User: The surface to cover on S-adenosylmethionine decarboxylase proenzyme, from Paraglaciecola, is an exposed strand with a helix beside it and a short loop leading in. The binder is a 71-residue minibinder. What does that surface offer?
Target: MQNNYTPGKHLLLDLYQARNLSDISSVEQALMEAASACDAIVLQKNFHSFGEEQGITGMLLLSESHISIHTWPESHFAAVDIFMCGNCDPNLALAPIKKHFCPERVDVREFDRGTLLKKPLQIDGSI
Starting binder: GNYDIAEERAEELAREAIAEYEAESEEEDEFKIIIIRFERRGEYNVVATVYRNGKEIAVFYIDEDGNEVEQ

This is the structural model for those sequences.
């Protein structure tokens, strides 16, 4: 019997030689499509442009998770953070992110969150 | 520099696939390679996808030792 309770999976994506990094509407669309690919429910969105041809920072607040991004158009680089809870698989976001940002390389690091959480298997409140 | 045996192998396979297409075609095609490096639990793998004129023509899965594997 396996008792694997994990509240979430976290992906850190580093996008190299990426495009479409300075248009706030385009960046927002990319994250909205990423959330949709994961069947995630978007509660709020908050995006900020640091100026013409400059980077974007933004976040989608999801019902049980989030997606965030920071872009550096001058370096052709973006950092994306995807945290998903429940039965959502954040790896499904990779396709729309590849499509929107057209990178030459993506480094993906994946972490399980809460791996030490276990349900009590014996008497409650004892040894 | 920092480089990865699996990534080097993935690029090699991708470029060989492109060379095979170019040898069989007289048209000027646009090729793109997208490399994804995954790191999970201290292990990693690389996936290389080759596009010809925007259409996927090959995908290679490479384990951390540089061996081509199935998905």
């Amino acid at each position: 019997m396996q008792n694997n309770y994990t509240p979430g999976k976290h992906l850190l994506l580093d996008l190299y030689q990426a495009r479409n990094l300075s248009d706030i509407s385009s960046v927002e669309q990319a994250l909205m499509e990423a959330a949709s690919a994961c069947d995630a429910i978007v509660l709020q969105k908050n995006f900020h442009s640091f100026g013409e041809e400059q980077g974007i920072t933004g976040m989608l607040l999801l019902s049980e998770s989030h997606i965030s991004i920071h872009t550096w158009p001058e370096s052709h680089f973006a950092a994306v953070d995807i945290f998903m809870c429940g039965n959502c698989d954040p790896n499904l976001a990779l396709a729309p992110i590849k499509k929107h940002f057209c990178p030459e390389r993506v480094d993906v690091r994946e972490f399980d969150r809460g791996t030490l959480l276990k349900k009590p298997l014996q008497i409650d409140g004892s040894i | 520099g920092n480089y990865d045996i699996a990534e080097e192998r993935a690029e090699e396979l991708a470029r060989e696939a492109i060379a095979e297409y170019e040898a069989e075609s007289e048209e000027e095609d646009e090729f793109k390679i997208i490399i994804i490096r995954f790191e999970r639990r201290g292990e990693y793998n690389v996936v290389a996808t080759v596009y010809r004129n925007g259409k996927e023509i090959a995908v290679f899965y490479i384990d951390e030792d540089g061996n081509e594997v199935e998905q």

Expert: Mostly backbone and charge. The target strand E104 to E110 alternates charged residues with V106 and V108, and the helix adds N91, L94 and K98. The binder lays its first strand, K32 to R40, alongside: the backbones of I35, R37 and E39 hydrogen-bond with the target strand, F38 rests on L94 and V108, and R40 and R41 form salt bridges with E110 and D112. From the binder's first helix, E7 reaches R105. No binding measurement supports any verdict here; structures and outcomes alike are computed. "The parent" means the best design so far.

User: Take I35R/F38M. I35 sits mid-strand, its backbone bonded to E104 and V106, and F38 covers L94 and V108. How does that design fare?

Expert: Far less likely to bind, by the model, so the parent stays. The binder settles in a different pose, where R35 has no steady contact and M38 lies against R105. A long charged side chain replacing a nonpolar one may be part of the trouble, but the two changes can't be separated.

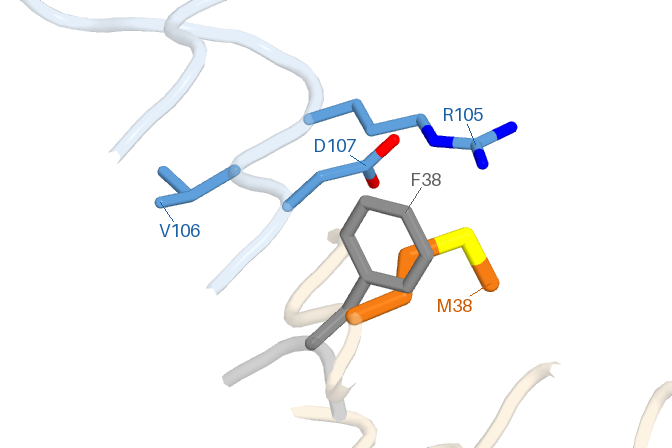
F38M, with the old side chain in gray, the new one in orange and target residues R105, V106 and D107 in blue; the old binder is laid onto the new pose. The close-ups each come from a single predicted structure, whose polar contacts are dashed; the description keeps to bonds found in a majority of the models.

User: Now E39V alone. E39 is near the end of the strand; its backbone bonds to V108 and E110, and its side chain lies against R109.

Expert: This one is predicted to bind worse than the parent. V39 still touches R109 but keeps only the backbone bond to V108, and the neighboring salt bridges from R40 to E110 and R41 to D112 disappear from the model. Valine also carries no negative charge to set against R109, which probably contributes.

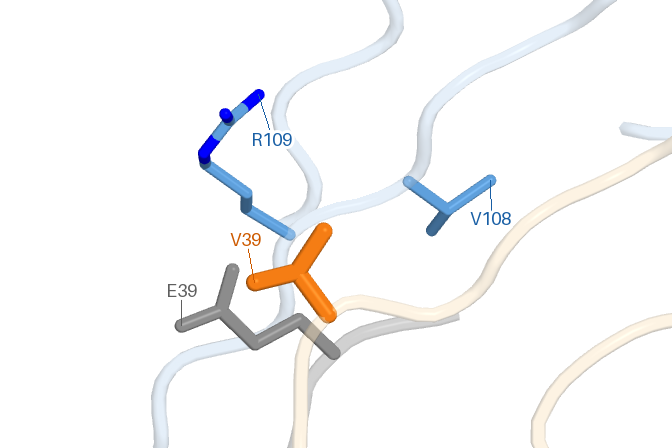
E39V beside target residues V108 and R109.

User: And E39I, a larger nonpolar side chain at the same place on the same parent?

Expert: Also a predicted loss. I39 again contacts R109 and again lacks the backbone bond to E110, while R41 loses D112. The extra bulk doesn't appear to make up for the missing acid.

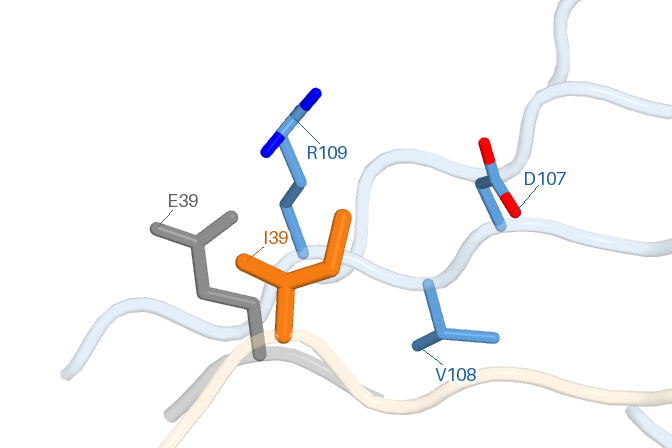
E39I beside target residues D107, V108 and R109.

User: Next, E7Y/F38T. E7 forms a salt bridge with R105 from the helix, and F38 packs against L94 and V108.

Expert: The model puts this design behind the parent, which is kept. Y7 still lies on R105, without the salt bridge, and T38 reaches V108 but not L94. A small, partly polar side chain probably covers this nonpolar patch less well than phenylalanine, though the pair doesn't show which change matters more.

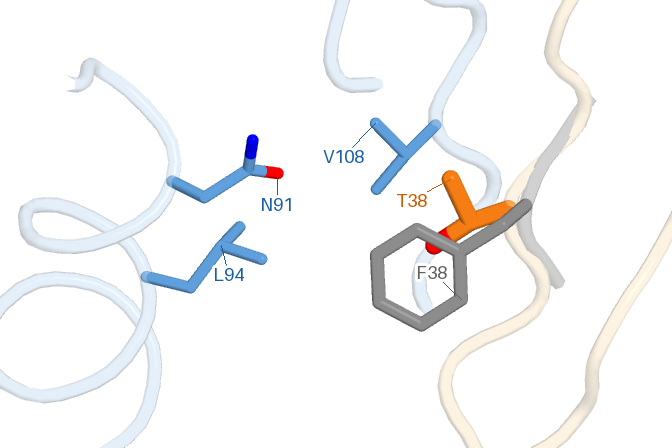
F38T beside target residues N91, L94 and V108.

User: T49E moves to the second strand, where T49 makes only slight contact with K98. What does an acid do there?

Expert: It makes the design more likely to bind, by the model, and T49E is carried forward in the new parent. E49 forms a salt bridge with K98. Opposite charges meeting where there was little contact is the likely reason, and with no other change present, the gain belongs to this one.

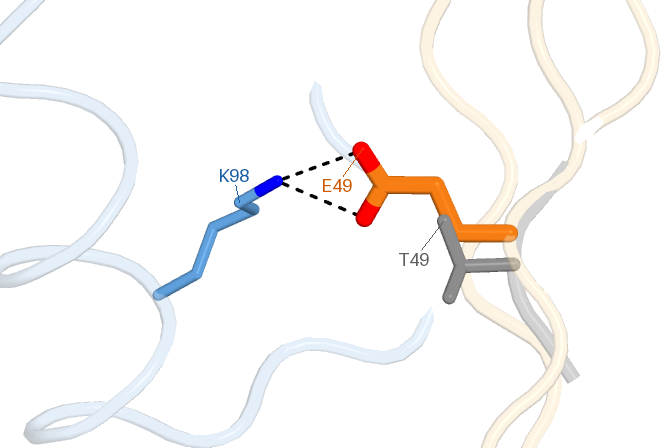
T49E beside target residue K98.

User: On that parent, try E7I/E39K. E7 still pairs with R105, and E39 still has its two backbone bonds and its contact with R109.

Expert: Predicted to bind worse; the parent holds. I7 only grazes R105. K39 keeps both backbone bonds but no longer packs against R109, perhaps because two positive charges now sit close together. The design doesn't reveal how the loss divides between the two positions.

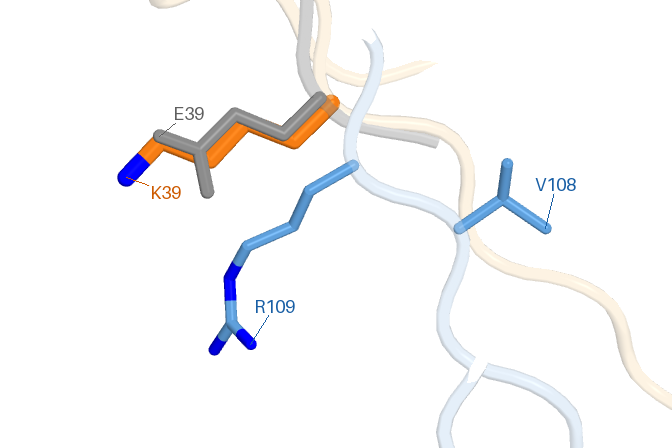
E39K beside target residues V108 and R109.

User: What about E39Y/E49M? That removes the acid facing R109 and also the new salt bridge from E49 to K98.

Expert: The prediction hardly moves, and the parent is retained. Y39 keeps both backbone bonds and spreads over R109 and F111, while M49 has only a light touch on K98. The aromatic contact may offset what the lost charges gave, but that is a guess from a combined result.

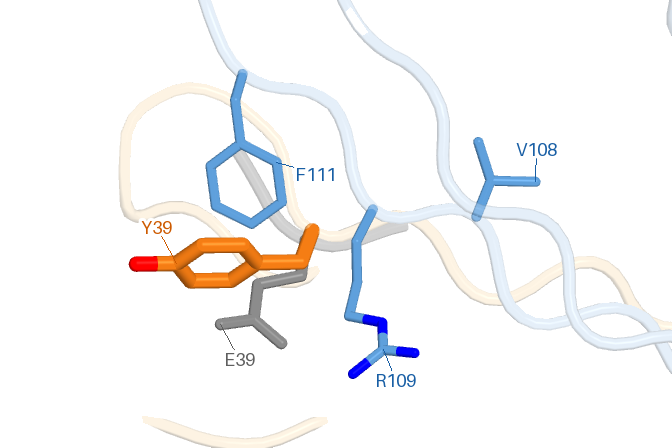
E39Y beside target residues V108, R109 and F111.

User: Then E7H/E49M, which alters both acids that pair with target bases: E7 with R105, and E49 with K98.

Expert: A large predicted loss, so the parent is unchanged. H7 makes marginal contact with R105, and M49 rests on K98 without a charge to offer it. Giving up two salt bridges at once is a plausible cause; neither change can be blamed alone.

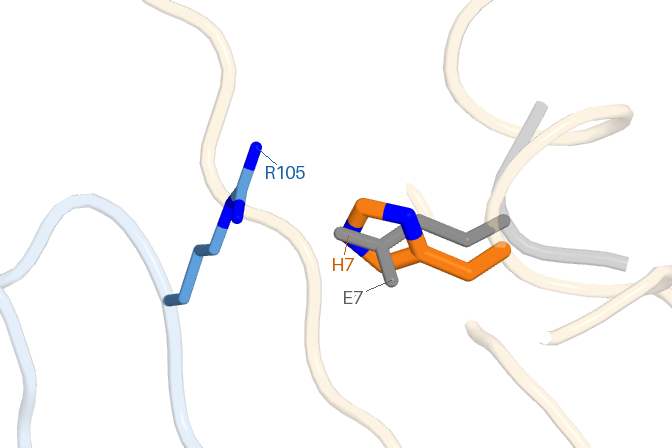
E7H beside target residue R105.

User: I36H/Y51N, then. I36 is in the first strand and packs on V106; Y51, in the second, has a slight contact with K98.

Expert: The model rates it less likely to bind, and the parent stands. Yet H36 gains a hydrogen bond to K98 and contacts both K98 and V106, while N51 touches nothing steadily. The contacts at position 36 look richer, so they don't explain the result.

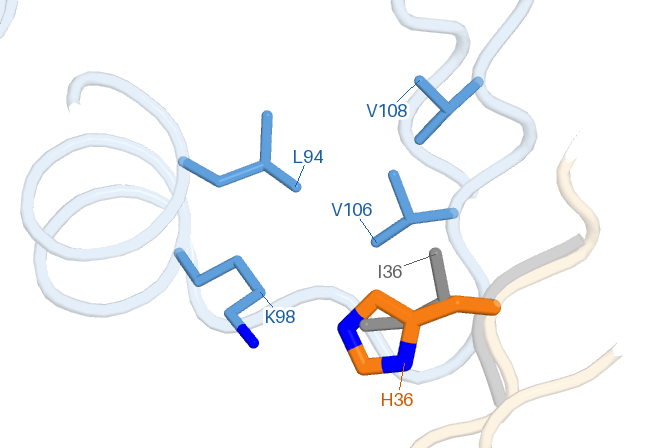
I36H beside target residues L94, K98, V106 and V108.

User: F38D puts an acid where F38 covers L94 and V108. It is the only change.

Expert: It is predicted to bind worse than the parent. D38 barely meets V108 and leaves L94 altogether. R40 turns to N91 and V108, giving up its salt bridge with E110. A short, charged side chain is a poor substitute for an aromatic ring on nonpolar residues, and E110 nearby is negative too.

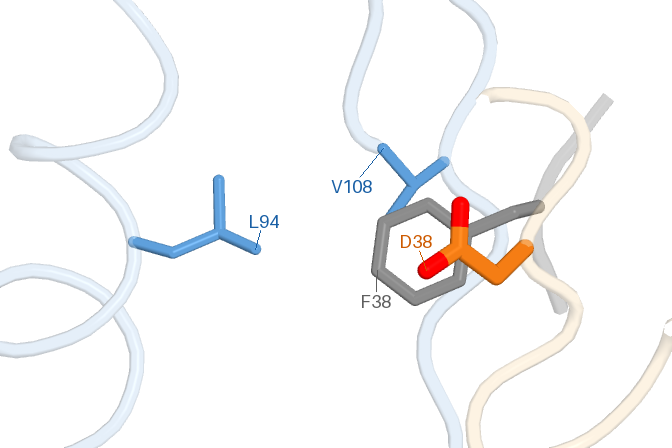
F38D beside target residues L94 and V108.

User: Consider I35L/R41A. I35 has its backbone bonds to E104 and V106 and packs on R105; R41 holds a salt bridge with D112.

Expert: No real change in predicted binding, and the parent carries on. L35 reproduces every contact of I35, as one nonpolar side chain of equal size might. A41 loses D112 and only brushes E110, so that salt bridge may matter little here, unless L35 is hiding a cost.

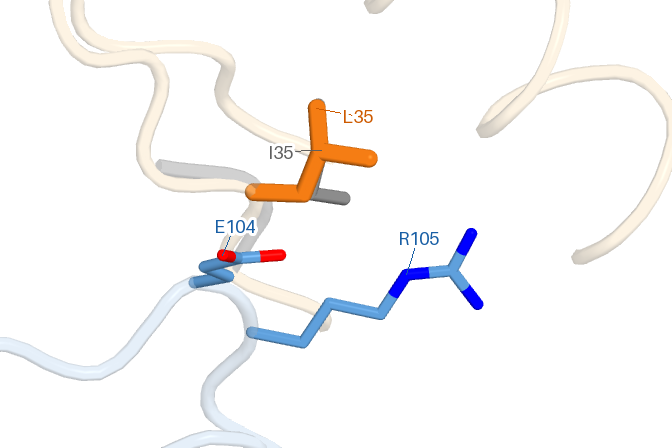
I35L beside target residues E104 and R105.

User: I33L/I34F changes two neighbors. I33 has a faint contact with E104, and I34 packs on K98.

Expert: By the model, this is level with the parent, which remains. L33 behaves like I33. F34 spreads over K98, P103, E104 and V106, but K32 loses its hydrogen bond to the backbone of C102 and I36 its contact with V106. The gains and losses may roughly cancel.

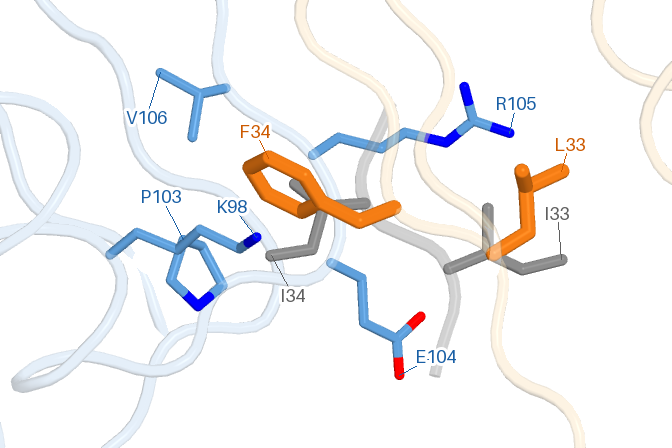
I33L and I34F beside target residues K98, P103, E104, R105 and V106.

User: I35E, alone, tests an acid where I35 packs on R105 and its backbone bonds to E104 and V106.

Expert: A predicted loss; the parent is kept. E35 retains the backbone bonds but no longer packs on R105, and R41 loses D112. An acid so near E104 probably meets some repulsion, and a nonpolar contact is gone.

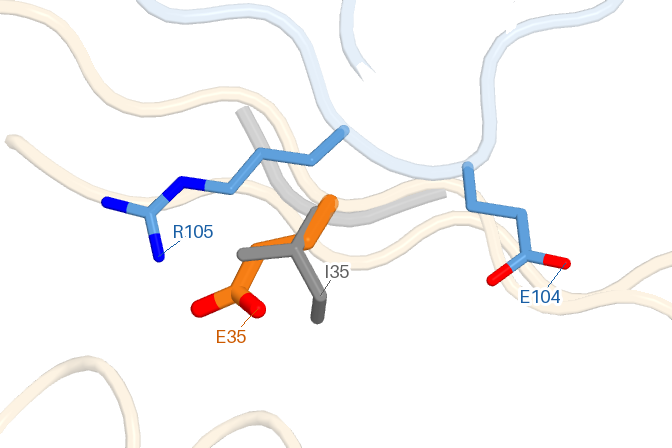
I35E beside target residues E104 and R105.

User: Now I34L/F38R. I34 packs on K98, and F38 still covers L94 and V108.

Expert: This pair is predicted to bind better, and both changes enter the new parent. L34 touches K98, P103, E104 and R105. R38 packs on V108, hydrogen-bonds to N91 and forms a salt bridge with E110. Arginine's positive charge suits E110, a likely source of the gain, but L34 may share the credit.

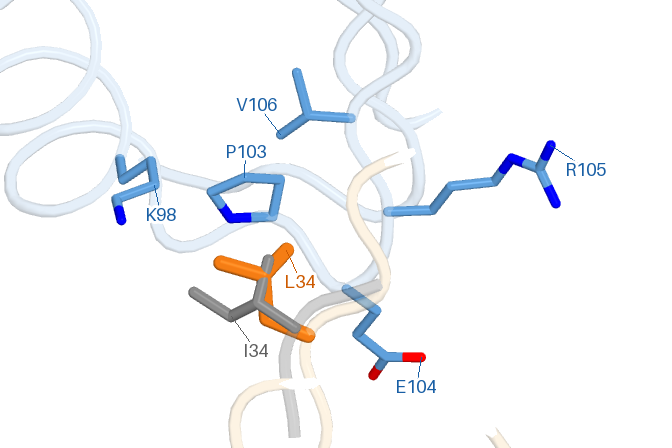
I34L beside target residues K98, P103, E104, R105 and V106.

User: With those in place, E7M/I35F removes the helix's salt bridge to R105 and puts a ring at I35, whose backbone bonds to E104 and V106.

Expert: Less likely to bind than the parent, the model says, so neither change is kept. M7 scarcely reaches R105, while F35 preserves the backbone bonds. The contacts leave the cause open: the ring may simply be too large, or M7 may be at fault.

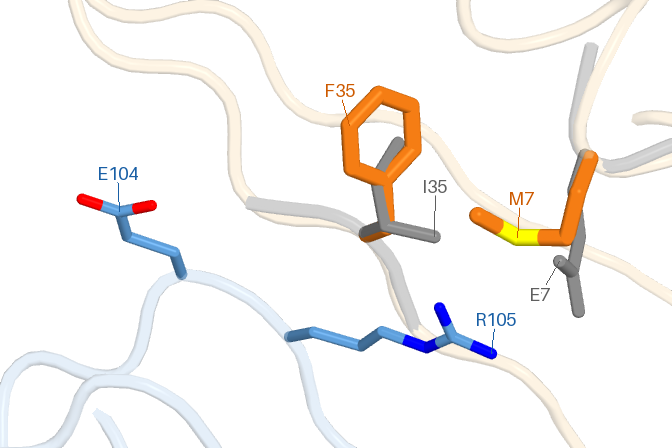
E7M and I35F beside target residues E104 and R105.

User: E7Q/V59A also removes the acid facing R105. V59, in the third strand, has no steady contact with the target.

Expert: A predicted gain, and both changes join the parent. Q7 makes no steady contact, nor does A59. Instead I35 and R37 now pack on R105, and R37 on D107, while R40 loses a salt bridge with D112. The salt bridge from E7 is evidently not essential in this setting, but the contacts don't say which change helps.

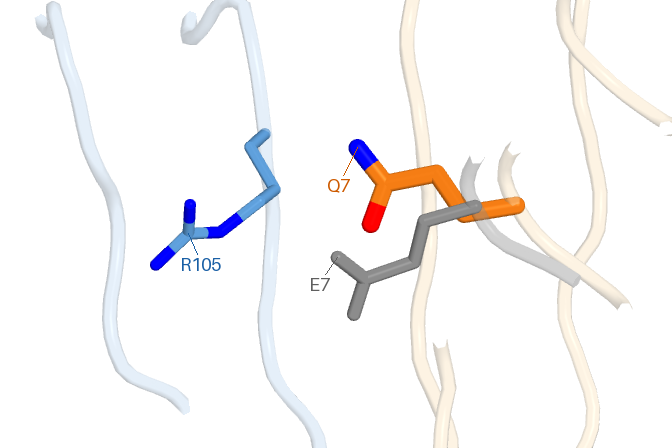
E7Q beside target residue R105.

User: I33V trims a side chain that has only a faint contact with E104.

Expert: Predicted binding is about the same, and the parent stays. V33 has the same faint contact, as expected for a similar nonpolar side chain. K32 does lose its hydrogen bonds to the backbones of C102 and P103, with little apparent effect.

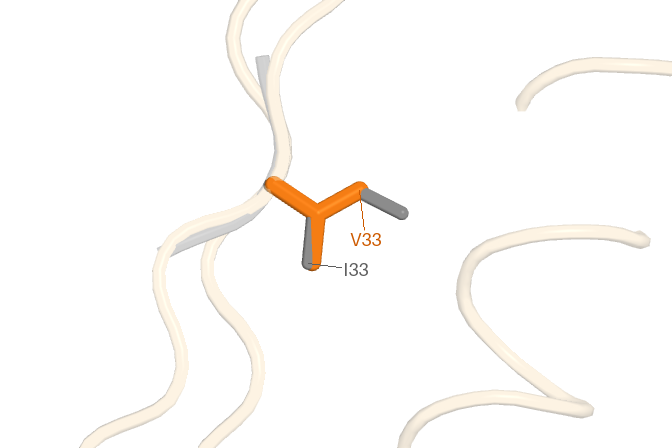
I33V, with no target residue close enough to be drawn.

User: K32E/R38A removes two positive charges. K32 bonds to the backbones of C102 and P103; R38 touches V108, N91 and E110.

Expert: The model predicts worse binding, leaving the parent in place. E32 finds a salt bridge with the target's R19, but A38 just skims V108, and only R40 picks up N91. Losing R38's charge opposite E110 probably hurts, though K32E may add to it.

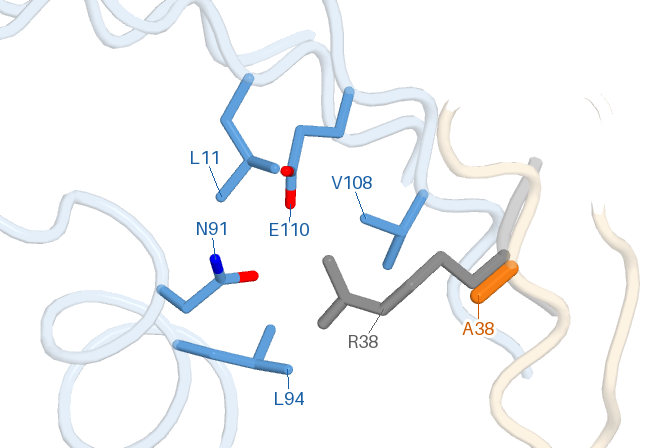
R38A beside target residues L11, N91, L94, V108 and E110.

User: And I36L/E39D? I36 packs on L94, and E39 has its backbone bonds to V108 and E110.

Expert: Much less likely to bind, by the model; the parent survives. L36 shifts from L94 to V106. D39 keeps the backbone bonds and even packs on R109. Both changes are conservative, and the contacts don't account for so large a drop.

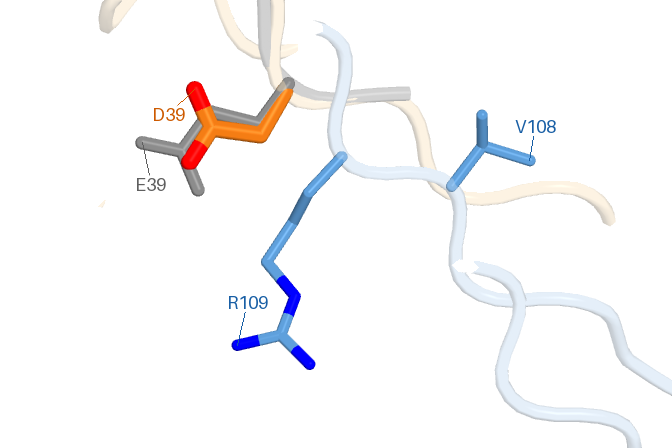
E39D beside target residues V108 and R109.

User: Which design is best overall, then?

Expert: The parent carrying I34L, F38R, T49E, E7Q and V59A. It is predicted to bind far better than the starting design, with a confident modelled interface.
Best design: GNYDIAQERAEELAREAIAEYEAESEEEDEFKILIIRRERRGEYNVVAEVYRNGKEIAAFYIDEDGNEVEQ

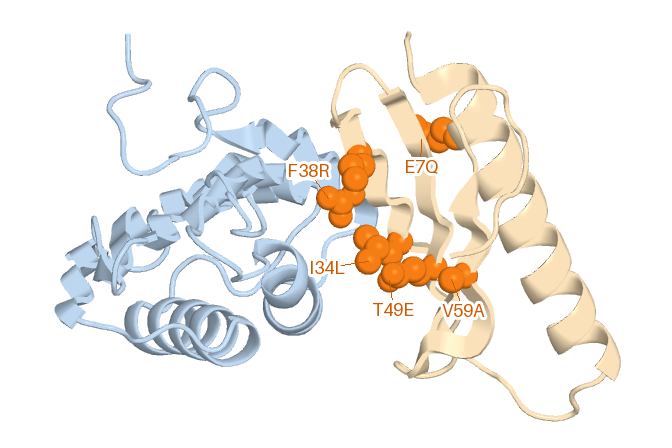
The whole final complex, target pale blue and binder pale orange, with the side chains that differ from the start as orange spheres.

User: What does this target want from a binder?

Expert: The predictions favor a strand whose backbone pairs with E104 to E110, carrying side chains matched to each neighbor. Position 49 wants an acid for K98, the clearest single gain. Position 38 favors arginine, which meets N91, V108 and E110; aspartate alone loses there, and threonine, alanine and methionine sit in losing pairs. Position 35 should stay nonpolar: glutamate alone costs binding, leucine seems tolerated, and phenylalanine is doubtful. Position 34 suits a nonpolar side chain, with leucine in the best design, its own share unproven. At 39, glutamate is the safe choice; valine and isoleucine each lose alone, and tyrosine is at best neutral. Keep isoleucine at 36, where histidine and leucine both appear in losing pairs. Lysine at 32 is sensible but less certain, and position 7 doesn't require an acid. Above all, avoid acids beside E104 or E110, and don't assume that more contacts mean a better prediction.